Improving a predicted binder for an arsenate reductase, one change at a time

The target is arsenate reductase from Rhodobacterales, an enzyme of the family that reduces arsenate to arsenite; the sequence shown may be a single domain of it. The binder is a minibinder of 90 residues. Both are numbered sequentially along the chains shown here.

Target sequence: MKIYGLKNCDTCRKALKSMEGSLMVDIRTDGMPEGLLEQAYAQFGSKLLNTRSTTWRGLSEEERGGEPLALLRAHPALMKRPLIERDGELFLGWDQNTRAALGVS

Starting binder sequence: SKEKVEELFYKVKEYFIKERKRLKKEGKYDMYNMQDIVFNFAEKEAKKLGLSKKQLFFVMKFFEEYREMGDEELEEKEKDLEKRFLKALQ

Structure prediction before any mutation:
């Protein structure tokens, strides 16, 4: 089970502590497997994008209208986190629904 | 001016810390909504100070990584945030 996020993200650390045997992957330093980001975008669509970040607000209209996967590769901070992968399944965030689905309270 | 950029930074820092505590106490804290709230505050204050969009983003970039920290880490790193900003402002 892998947790894709940022090392300074408190929510990602909470997920890591709650799921024994999981590994954190820092998406800024370690990147994401090529197919995983495509799978995440196919499943979550625009929900994967953090459009409230300073990074997003700093993009031009042309950049924001560009191809979403290219944006996420160029700007890892735009990806909402944690993105949790377990046995090929993907989960986004650490809300009550995600915790219940993963068997965590 | 550097003085007004510094003024914006301290206004945003004060607001960021205070609003974060308020929302957590009310059980309404959400990291993504917080980003929006703080940015909107900062944008309004920047306009009052006559600062450019570029100067607004210069200040806001310093908060981007700190917004994700837990309360204990943020308390430890608050002086680090100020030090990094002042060094970059020079």

Every structure and every verdict on binding below comes from computation, not from an experiment.

The site on the target combines loops and helix ends. Leu6, Asn8 and Cys9 lie in one loop, with Asp10 and Arg13 in the helix after it. Asn50, Arg52 and Ser53 form a second loop, leading into a helix with Thr54, Thr55, Arg57 and Gly58. Ala77, in a helix, and Lys80 and Arg81, in a loop, complete the surface. It is rich in positive charge, but it also offers polar groups and exposed backbone.

The binder meets this surface mainly with helices 2 and 3. From helix 2, Tyr32 packs on Asn50 and Lys80, Gln35 hydrogen-bonds to Asn50, and Asp36 pairs with Arg57. From helix 3, Phe57 packs beside Thr54, Glu64 hydrogen-bonds to Thr54 and Thr55, and Glu68 forms a salt bridge with Arg81. Helix 4 contributes Glu73, which pairs with Arg13. Each variant below is compared with the baseline, the best design so far, and replaces it only if it is predicted to bind better.

The first variant is F57I/M69L. In the baseline, the binder's Phe57, in helix 3, packs on the target's Thr54, Arg57 and Gly58, while Met69, in the loop after that helix, only grazes Asn8 and Asp10. Compared with the baseline, F57I/M69L is predicted to enhance affinity for the target. Ile57 keeps all three of Phe57's contacts, and Leu69 now packs on Asn8. A plausible reason is that compact greasy side chains suit these spots, though the two changes came together and neither can claim the gain. Both carry forward into the new baseline.

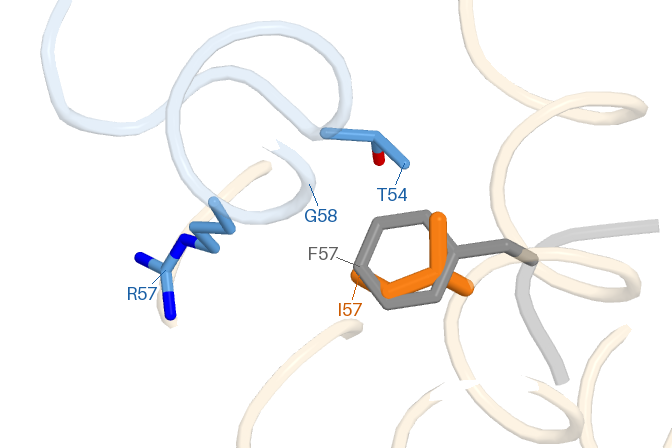
Close-up of F57I, with the old side chain in gray, the new one in orange and the target's Thr54, Arg57 and Gly58 in blue. Each close-up shows one of several predicted models, with close polar atoms joined by dashes; the discussion ignores those that don't recur across predictions.

The second variant is D36S. Asp36 sits in helix 2 of the binder, where it packs on the target's Arg52 and forms salt bridges with Arg52 and Arg57. Given D36S, the model would expect binding that is essentially unaltered. Ser36 gives up the charge pairing but makes a hydrogen bond to Arg57, which may be partial compensation. The baseline keeps Asp36.

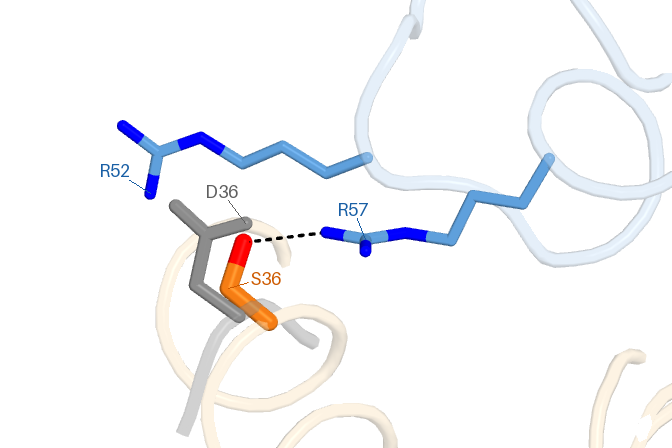
Close-up of D36S beside the target's Arg52 and Arg57.

The next variant is E73I, in helix 4. The binder's Glu73 forms a salt bridge with the target's Arg13, so this change swaps an acid for a greasy, uncharged side chain. Flag on E73I: a predicted no-op for affinity. Ile73 loses the salt bridge and makes only slight contact with Asn8 and Arg13. Perhaps the charge pair, on the surface, was worth little overall. Glu73 stays in the baseline.

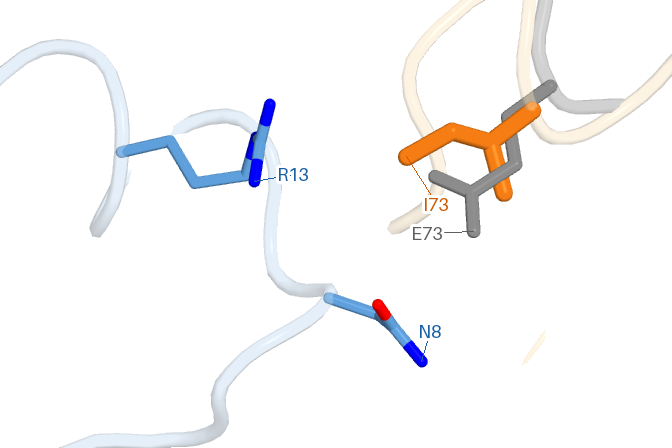
Close-up of E73I beside the target's Asn8 and Arg13.

Q35R follows, in helix 2. The binder's Gln35 hydrogen-bonds to the target's Asn50 and packs on Arg52, using an uncharged amide at the edge of a positive patch. Q35R is predicted to leave the binder far weaker. The model cannot place the arginine variant reliably against the target, so no new contacts can be read from it. A likely factor is that arginine brings a longer side chain and a positive charge close to Arg52. Gln35 is retained.

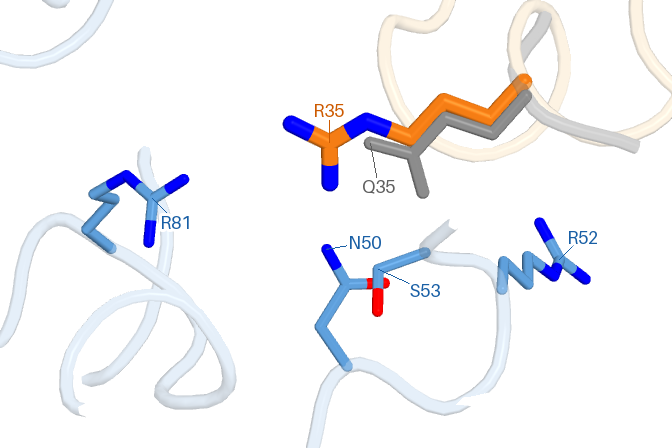
Close-up of Q35R near the target's Asn50, Arg52, Ser53 and Arg81.

M60Q changes helix 3. Met60 of the binder packs on the target's Thr54 with a flexible, greasy side chain, and glutamine would put a polar amide there. Versus the baseline, M60Q is predicted to bind worse. Gln60 gains a hydrogen bond to Arg57 but no longer packs on Thr54. Elsewhere, Asn33 loses its hydrogen bond to Arg52, and Asp36 loses its packing on Arg52 and its salt bridge with Arg57, while Met31 and Phe39 pick up some packing. The new hydrogen bond probably does not repay these losses. Met60 stays.

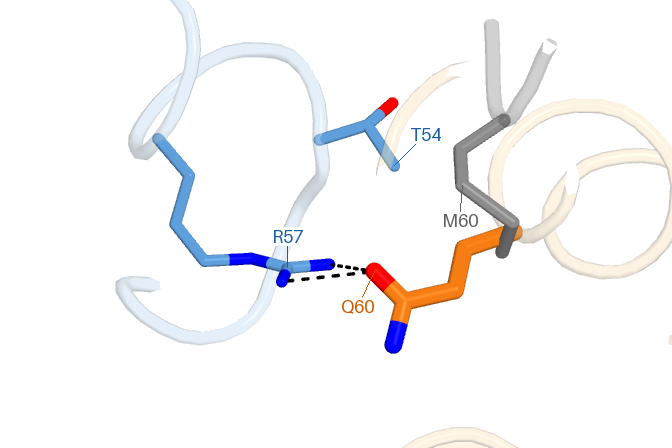
Close-up of M60Q beside the target's Thr54 and Arg57.

R67I is also in helix 3. The binder's Arg67 lies close to the target's Arg81, two positive charges facing each other. R67I, compared with the baseline, is predicted to enhance affinity for the target. Ile67 makes no steady contact with the target, and Asp36 loses its salt bridge with Arg52, so the gain does not come from added contacts. Relief of the repulsion near Arg81 is the likeliest explanation. Ile67 joins the baseline.

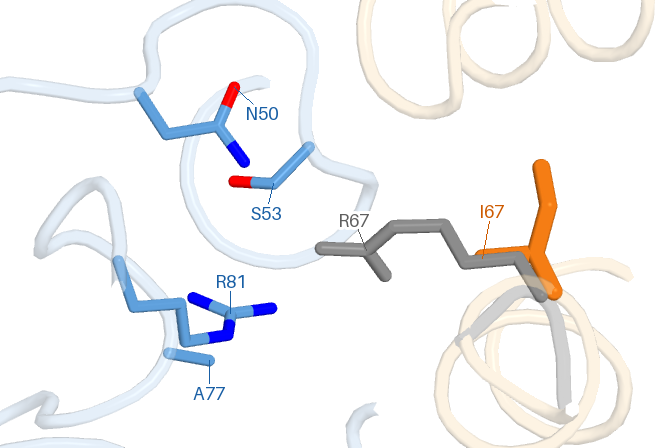
Close-up of R67I near the target's Asn50, Ser53, Ala77 and Arg81.

E64D/E68L alters two acids in helix 3. The binder's Glu64 hydrogen-bonds to the backbone of the target's Thr54 and Thr55 and to the side chain of Thr55, and it packs on Thr54. Glu68 packs on Cys9, forms a salt bridge with Arg81, and shares a backbone-to-backbone hydrogen bond with Asp10. Given E64D/E68L, the model would expect diminished binding. Asp64 still bonds to Thr54 but no longer reaches Thr55; Leu68 packs on Asn8 and Cys9 and keeps the backbone bond, but has no salt bridge. The shorter acid and the lost charge may both contribute, and this variant cannot separate them. Both glutamates remain.

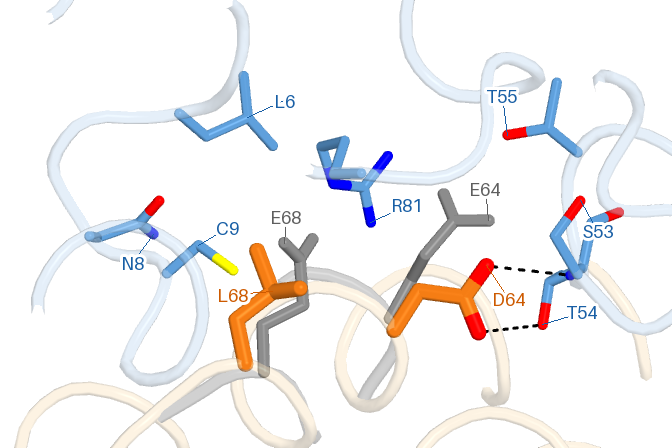
Close-up of E68L and E64D, with the target's Leu6, Asn8, Cys9, Ser53, Thr54, Thr55 and Arg81.

F39Y, in helix 2, adds a hydroxyl group to an aromatic ring. The binder's Phe39 packs on the target's Arg57. Flag on F39Y: a predicted no-op for affinity. Tyr39 packs on Arg57 just as Phe39 does, and the added hydroxyl makes no listed contact. The shared aromatic ring is probably what counts here. The baseline keeps Phe39.

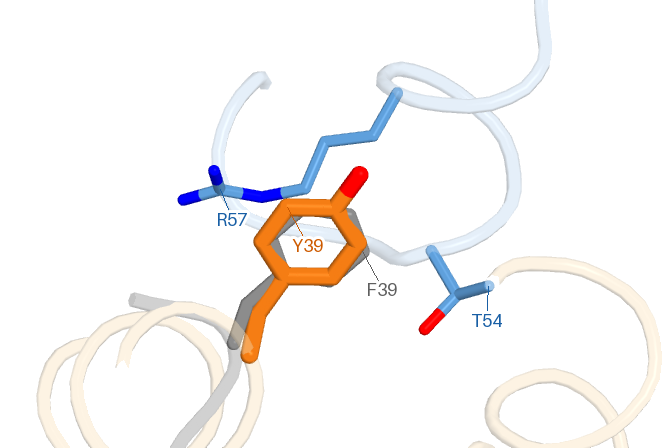
Close-up of F39Y beside the target's Thr54 and Arg57.

E64R returns to helix 3. In the baseline, Glu64 still hydrogen-bonds to the backbone of Thr54 and Thr55 and to the side chain of Thr55, and the change would replace this acid with a long, positively charged side chain. E64R is predicted to leave the binder far weaker. Arg64 packs on Thr54 but makes none of the hydrogen bonds, and neighboring Lys61 loses its own contacts with Thr54 and Thr55. The loss of that bonding is the probable cause, perhaps made worse by putting positive charge on an already positive surface. Glu64 stays.

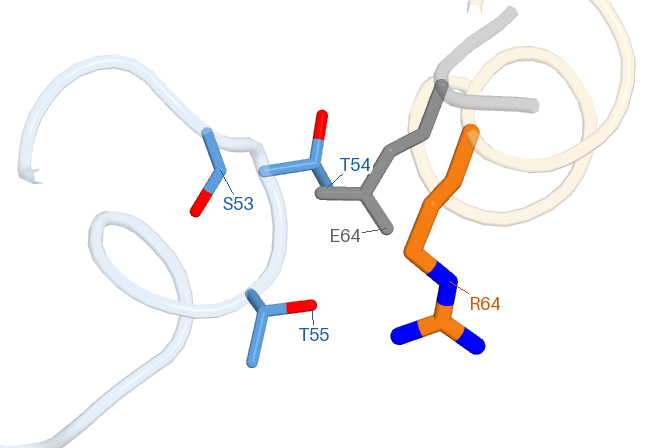
Close-up of E64R beside the target's Ser53, Thr54 and Thr55.

N33S/K53S shortens one side chain in helix 2 and another in helix 3. The binder's Asn33 makes only marginal contact with the target's Arg52. Lys53 hydrogen-bonds to the backbone of Arg57 but also sits near Arg64, another positive charge. Versus the baseline, N33S/K53S is predicted to bind about equally well. Ser33 touches Arg52 as lightly as before, Ser53 has no steady contact, and Lys61 loses a hydrogen bond to Thr55. Losing the hydrogen bond of Lys53 may be offset by removing its repulsion with Arg64. Neither change is carried forward.

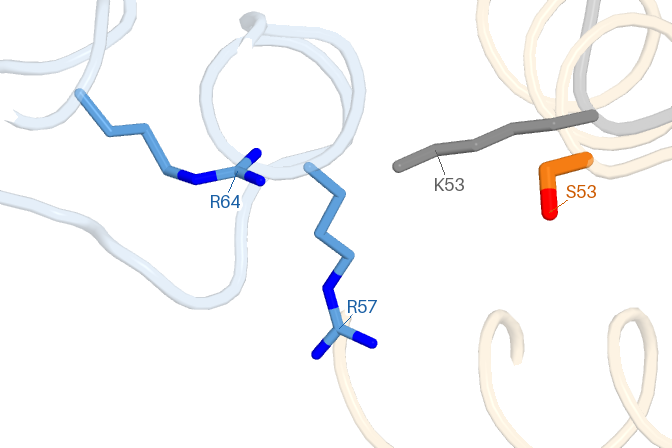
Close-up of K53S near the target's Arg57 and Arg64.

Q35L comes back to helix 2. Gln35 still hydrogen-bonds to the target's Asn50 and packs on Arg52; leucine is similar in size but cannot hydrogen-bond through its side chain. Q35L, compared with the baseline, is predicted to reduce affinity for the target by a large margin. Leu35 keeps the packing on Arg52 and loses the bond to Asn50. That lost bond is the most likely reason, since the packing survives. Gln35 stays.

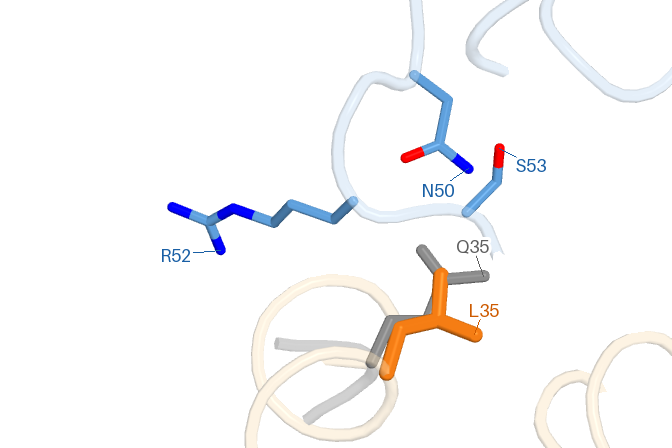
Close-up of Q35L beside the target's Asn50, Arg52 and Ser53.

Y32N/L69K pairs a change in helix 2 with one in the loop after helix 3. The binder's Tyr32 packs on the target's Asn50 and Lys80 and hydrogen-bonds to the backbone of Arg81, while Leu69 packs on Asn8. Given Y32N/L69K, the model would expect binding that is greatly diminished. Asn32 makes only light contact with Asn50 and Arg52, and Lys69 barely reaches Asn8 and Asp10. Gln35 also loses its contacts with Asn50 and Arg52, and Glu68 its packing on Cys9. Losing the large aromatic ring and the greasy loop residue probably both hurt, but their shares are unknown. Tyr32 and Leu69 remain.

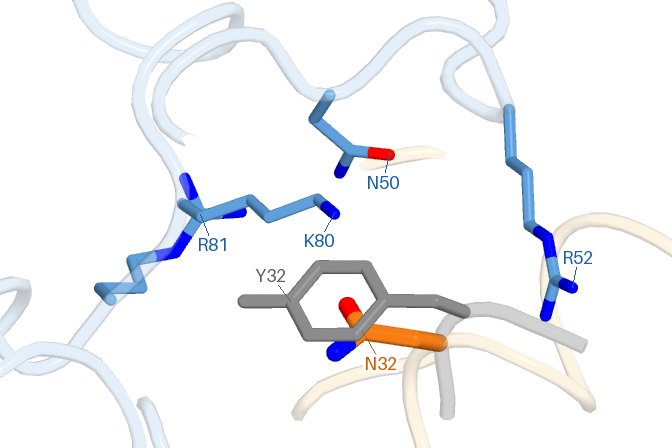
Close-up of Y32N near the target's Asn50, Arg52, Lys80 and Arg81.

E73I now appears again, on a baseline that differs from its earlier one by carrying Ile67 instead of Arg67. Glu73 again forms a salt bridge with the target's Arg13. Flag on E73I: a possible affinity gain, by prediction. This time Ile73 packs on both Asn8 and Arg13, and Asp36 regains a salt bridge with Arg52. The fuller packing may explain why the same change scores differently here, a reminder that a verdict belongs to its background. Ile73 enters the baseline.

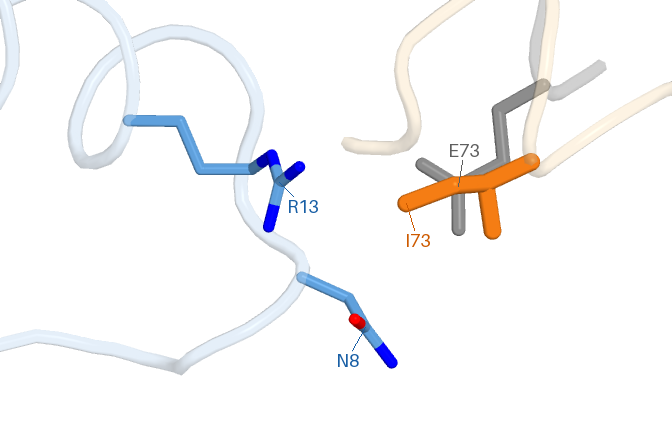
Close-up of E73I on the updated baseline, beside the target's Asn8 and Arg13.

V38L is in helix 2, at a position with no steady contact with the target. It makes a greasy side chain slightly larger. V38L is predicted to leave the binder stronger. Leu38 makes no steady contact with the target either, so the contacts do not explain the gain; an effect within the binder itself is possible but not shown. Leu38 is carried forward.

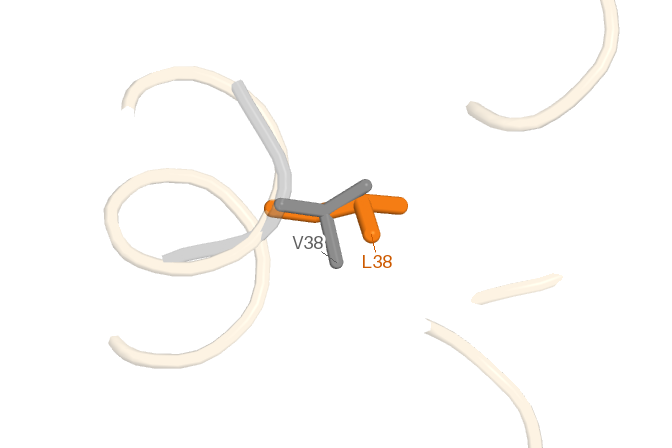
Close-up of V38L, with no target residue close enough to be drawn.

D36L revisits helix 2. Asp36 packs on the target's Arg52 and forms salt bridges with Arg52 and Arg57, and leucine would remove the charge entirely. Versus the baseline, D36L is predicted to bind about equally well. Leu36 keeps the packing on Arg52 and loses both salt bridges. Its greasy surface may make up for the missing charge. Asp36 stays.

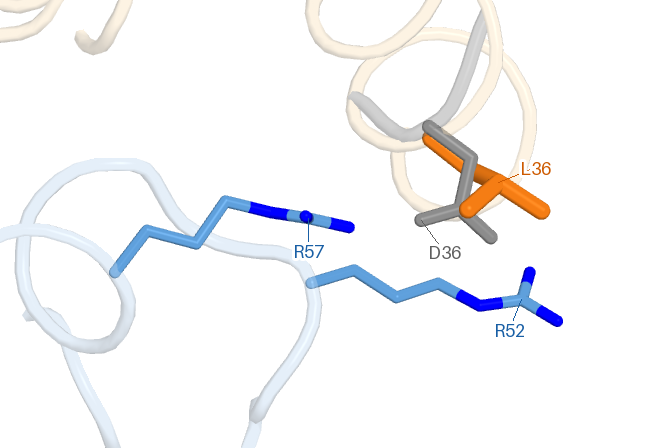
Close-up of D36L beside the target's Arg52 and Arg57.

E68Q, in helix 3, turns an acid into its uncharged amide counterpart. Glu68 packs on the target's Cys9, forms a salt bridge with Arg81 and shares a backbone-to-backbone hydrogen bond with Asp10. E68Q, compared with the baseline, is predicted to preserve affinity for the target. Gln68 keeps the packing and the backbone bond, and replaces the salt bridge with a hydrogen bond to Arg81, although Ile73 loses its packing on Asn8. Keeping a polar link to Arg81 may be enough. Glu68 remains in the baseline.

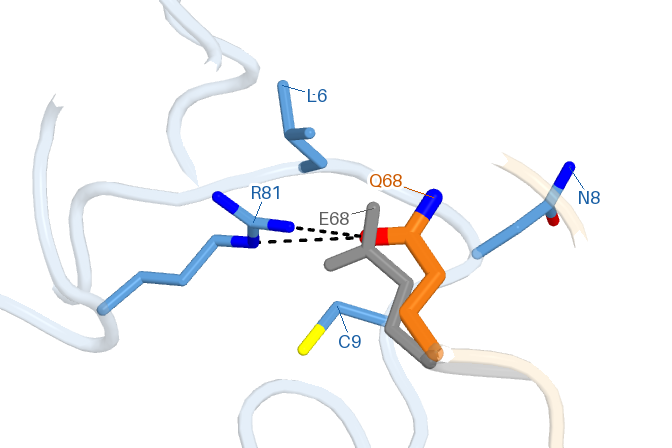
Close-up of E68Q near the target's Leu6, Asn8, Cys9 and Arg81.

G70K is in the loop between helices 3 and 4. The binder's Gly70, with no side chain, lies lightly against the target's Asn8 and Asp10. Given G70K, the model would expect diminished binding. Lys70 packs on Asp10, an apparently favorable pairing of opposite charges, yet Ile73 loses its packing on Asn8. The bulk of lysine may disturb this tight spot, though the contacts do not settle it. Gly70 stays.

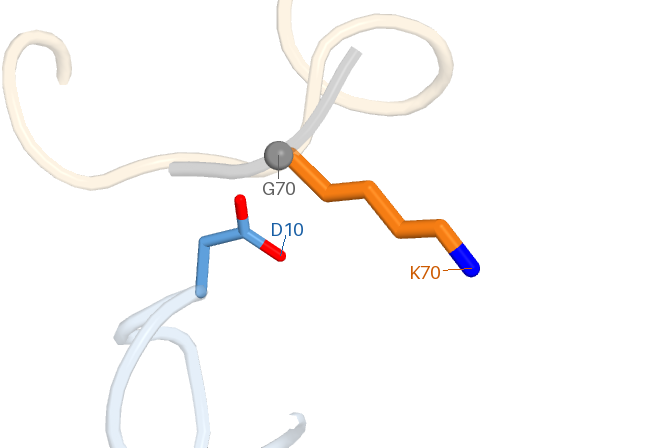
Close-up of G70K beside the target's Asp10.

The best design overall therefore carries F57I, M69L, R67I, E73I and V38L, and is predicted to bind far better than the starting binder.

Final binder sequence: SKEKVEELFYKVKEYFIKERKRLKKEGKYDMYNMQDILFNFAEKEAKKLGLSKKQLIFVMKFFEEYIELGDEILEEKEKDLEKRFLKALQ

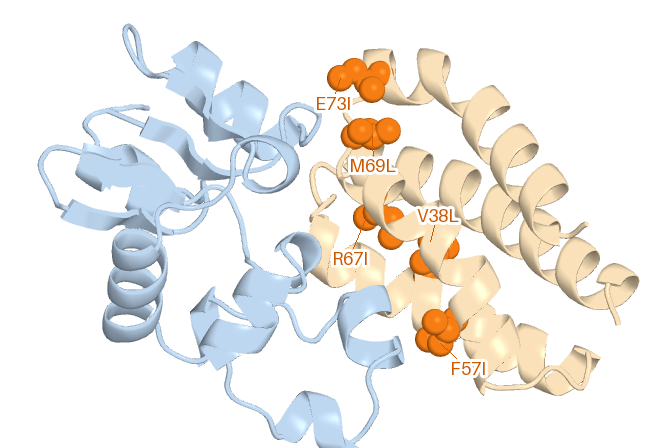
The whole final complex, with the target in pale blue, the binder in pale orange and the side chains that differ from the start as orange spheres.

What does this target want from a binder? The predictions favor a few polar anchors set among compact greasy contacts. The clearest anchor is Gln35, facing the target's Asn50 and Arg52: both arginine and leucine are far worse there, so an uncharged side chain that can hydrogen-bond looks best. Glu64 is the second anchor, bonding to Thr54 and Thr55. Arginine is far worse, and aspartate also loses ground, though only in company with E68L. At position 68, glutamate and glutamine do equally well against Arg81, while leucine is in doubt because it was tried only alongside E64D.

For packing, the predictions favor methionine over glutamine at position 60, against Thr54, and an aromatic ring at position 39, against Arg57. Isoleucine at 57 and leucine at 69 are favored as a pair. Tyrosine at 32 also looks valuable, but its loss was seen only together with that of Leu69. Isoleucine at 73 helps beside Asn8 and Arg13 once position 67 is isoleucine; before that, it is neutral.

Some positions are forgiving. Position 36 accepts aspartate, serine or leucine, and serines at 33 and 53 together cost nothing noticeable. Leucine at 38 is favored over valine, for reasons the contacts do not reveal.

The main thing to avoid is added positive charge near the target's arginines: removing it at 67 helps, and adding it at 35 or 64 is strongly disfavored. Lysine at 70 is also unfavorable, even beside Asp10, so that tight loop is best left as glycine.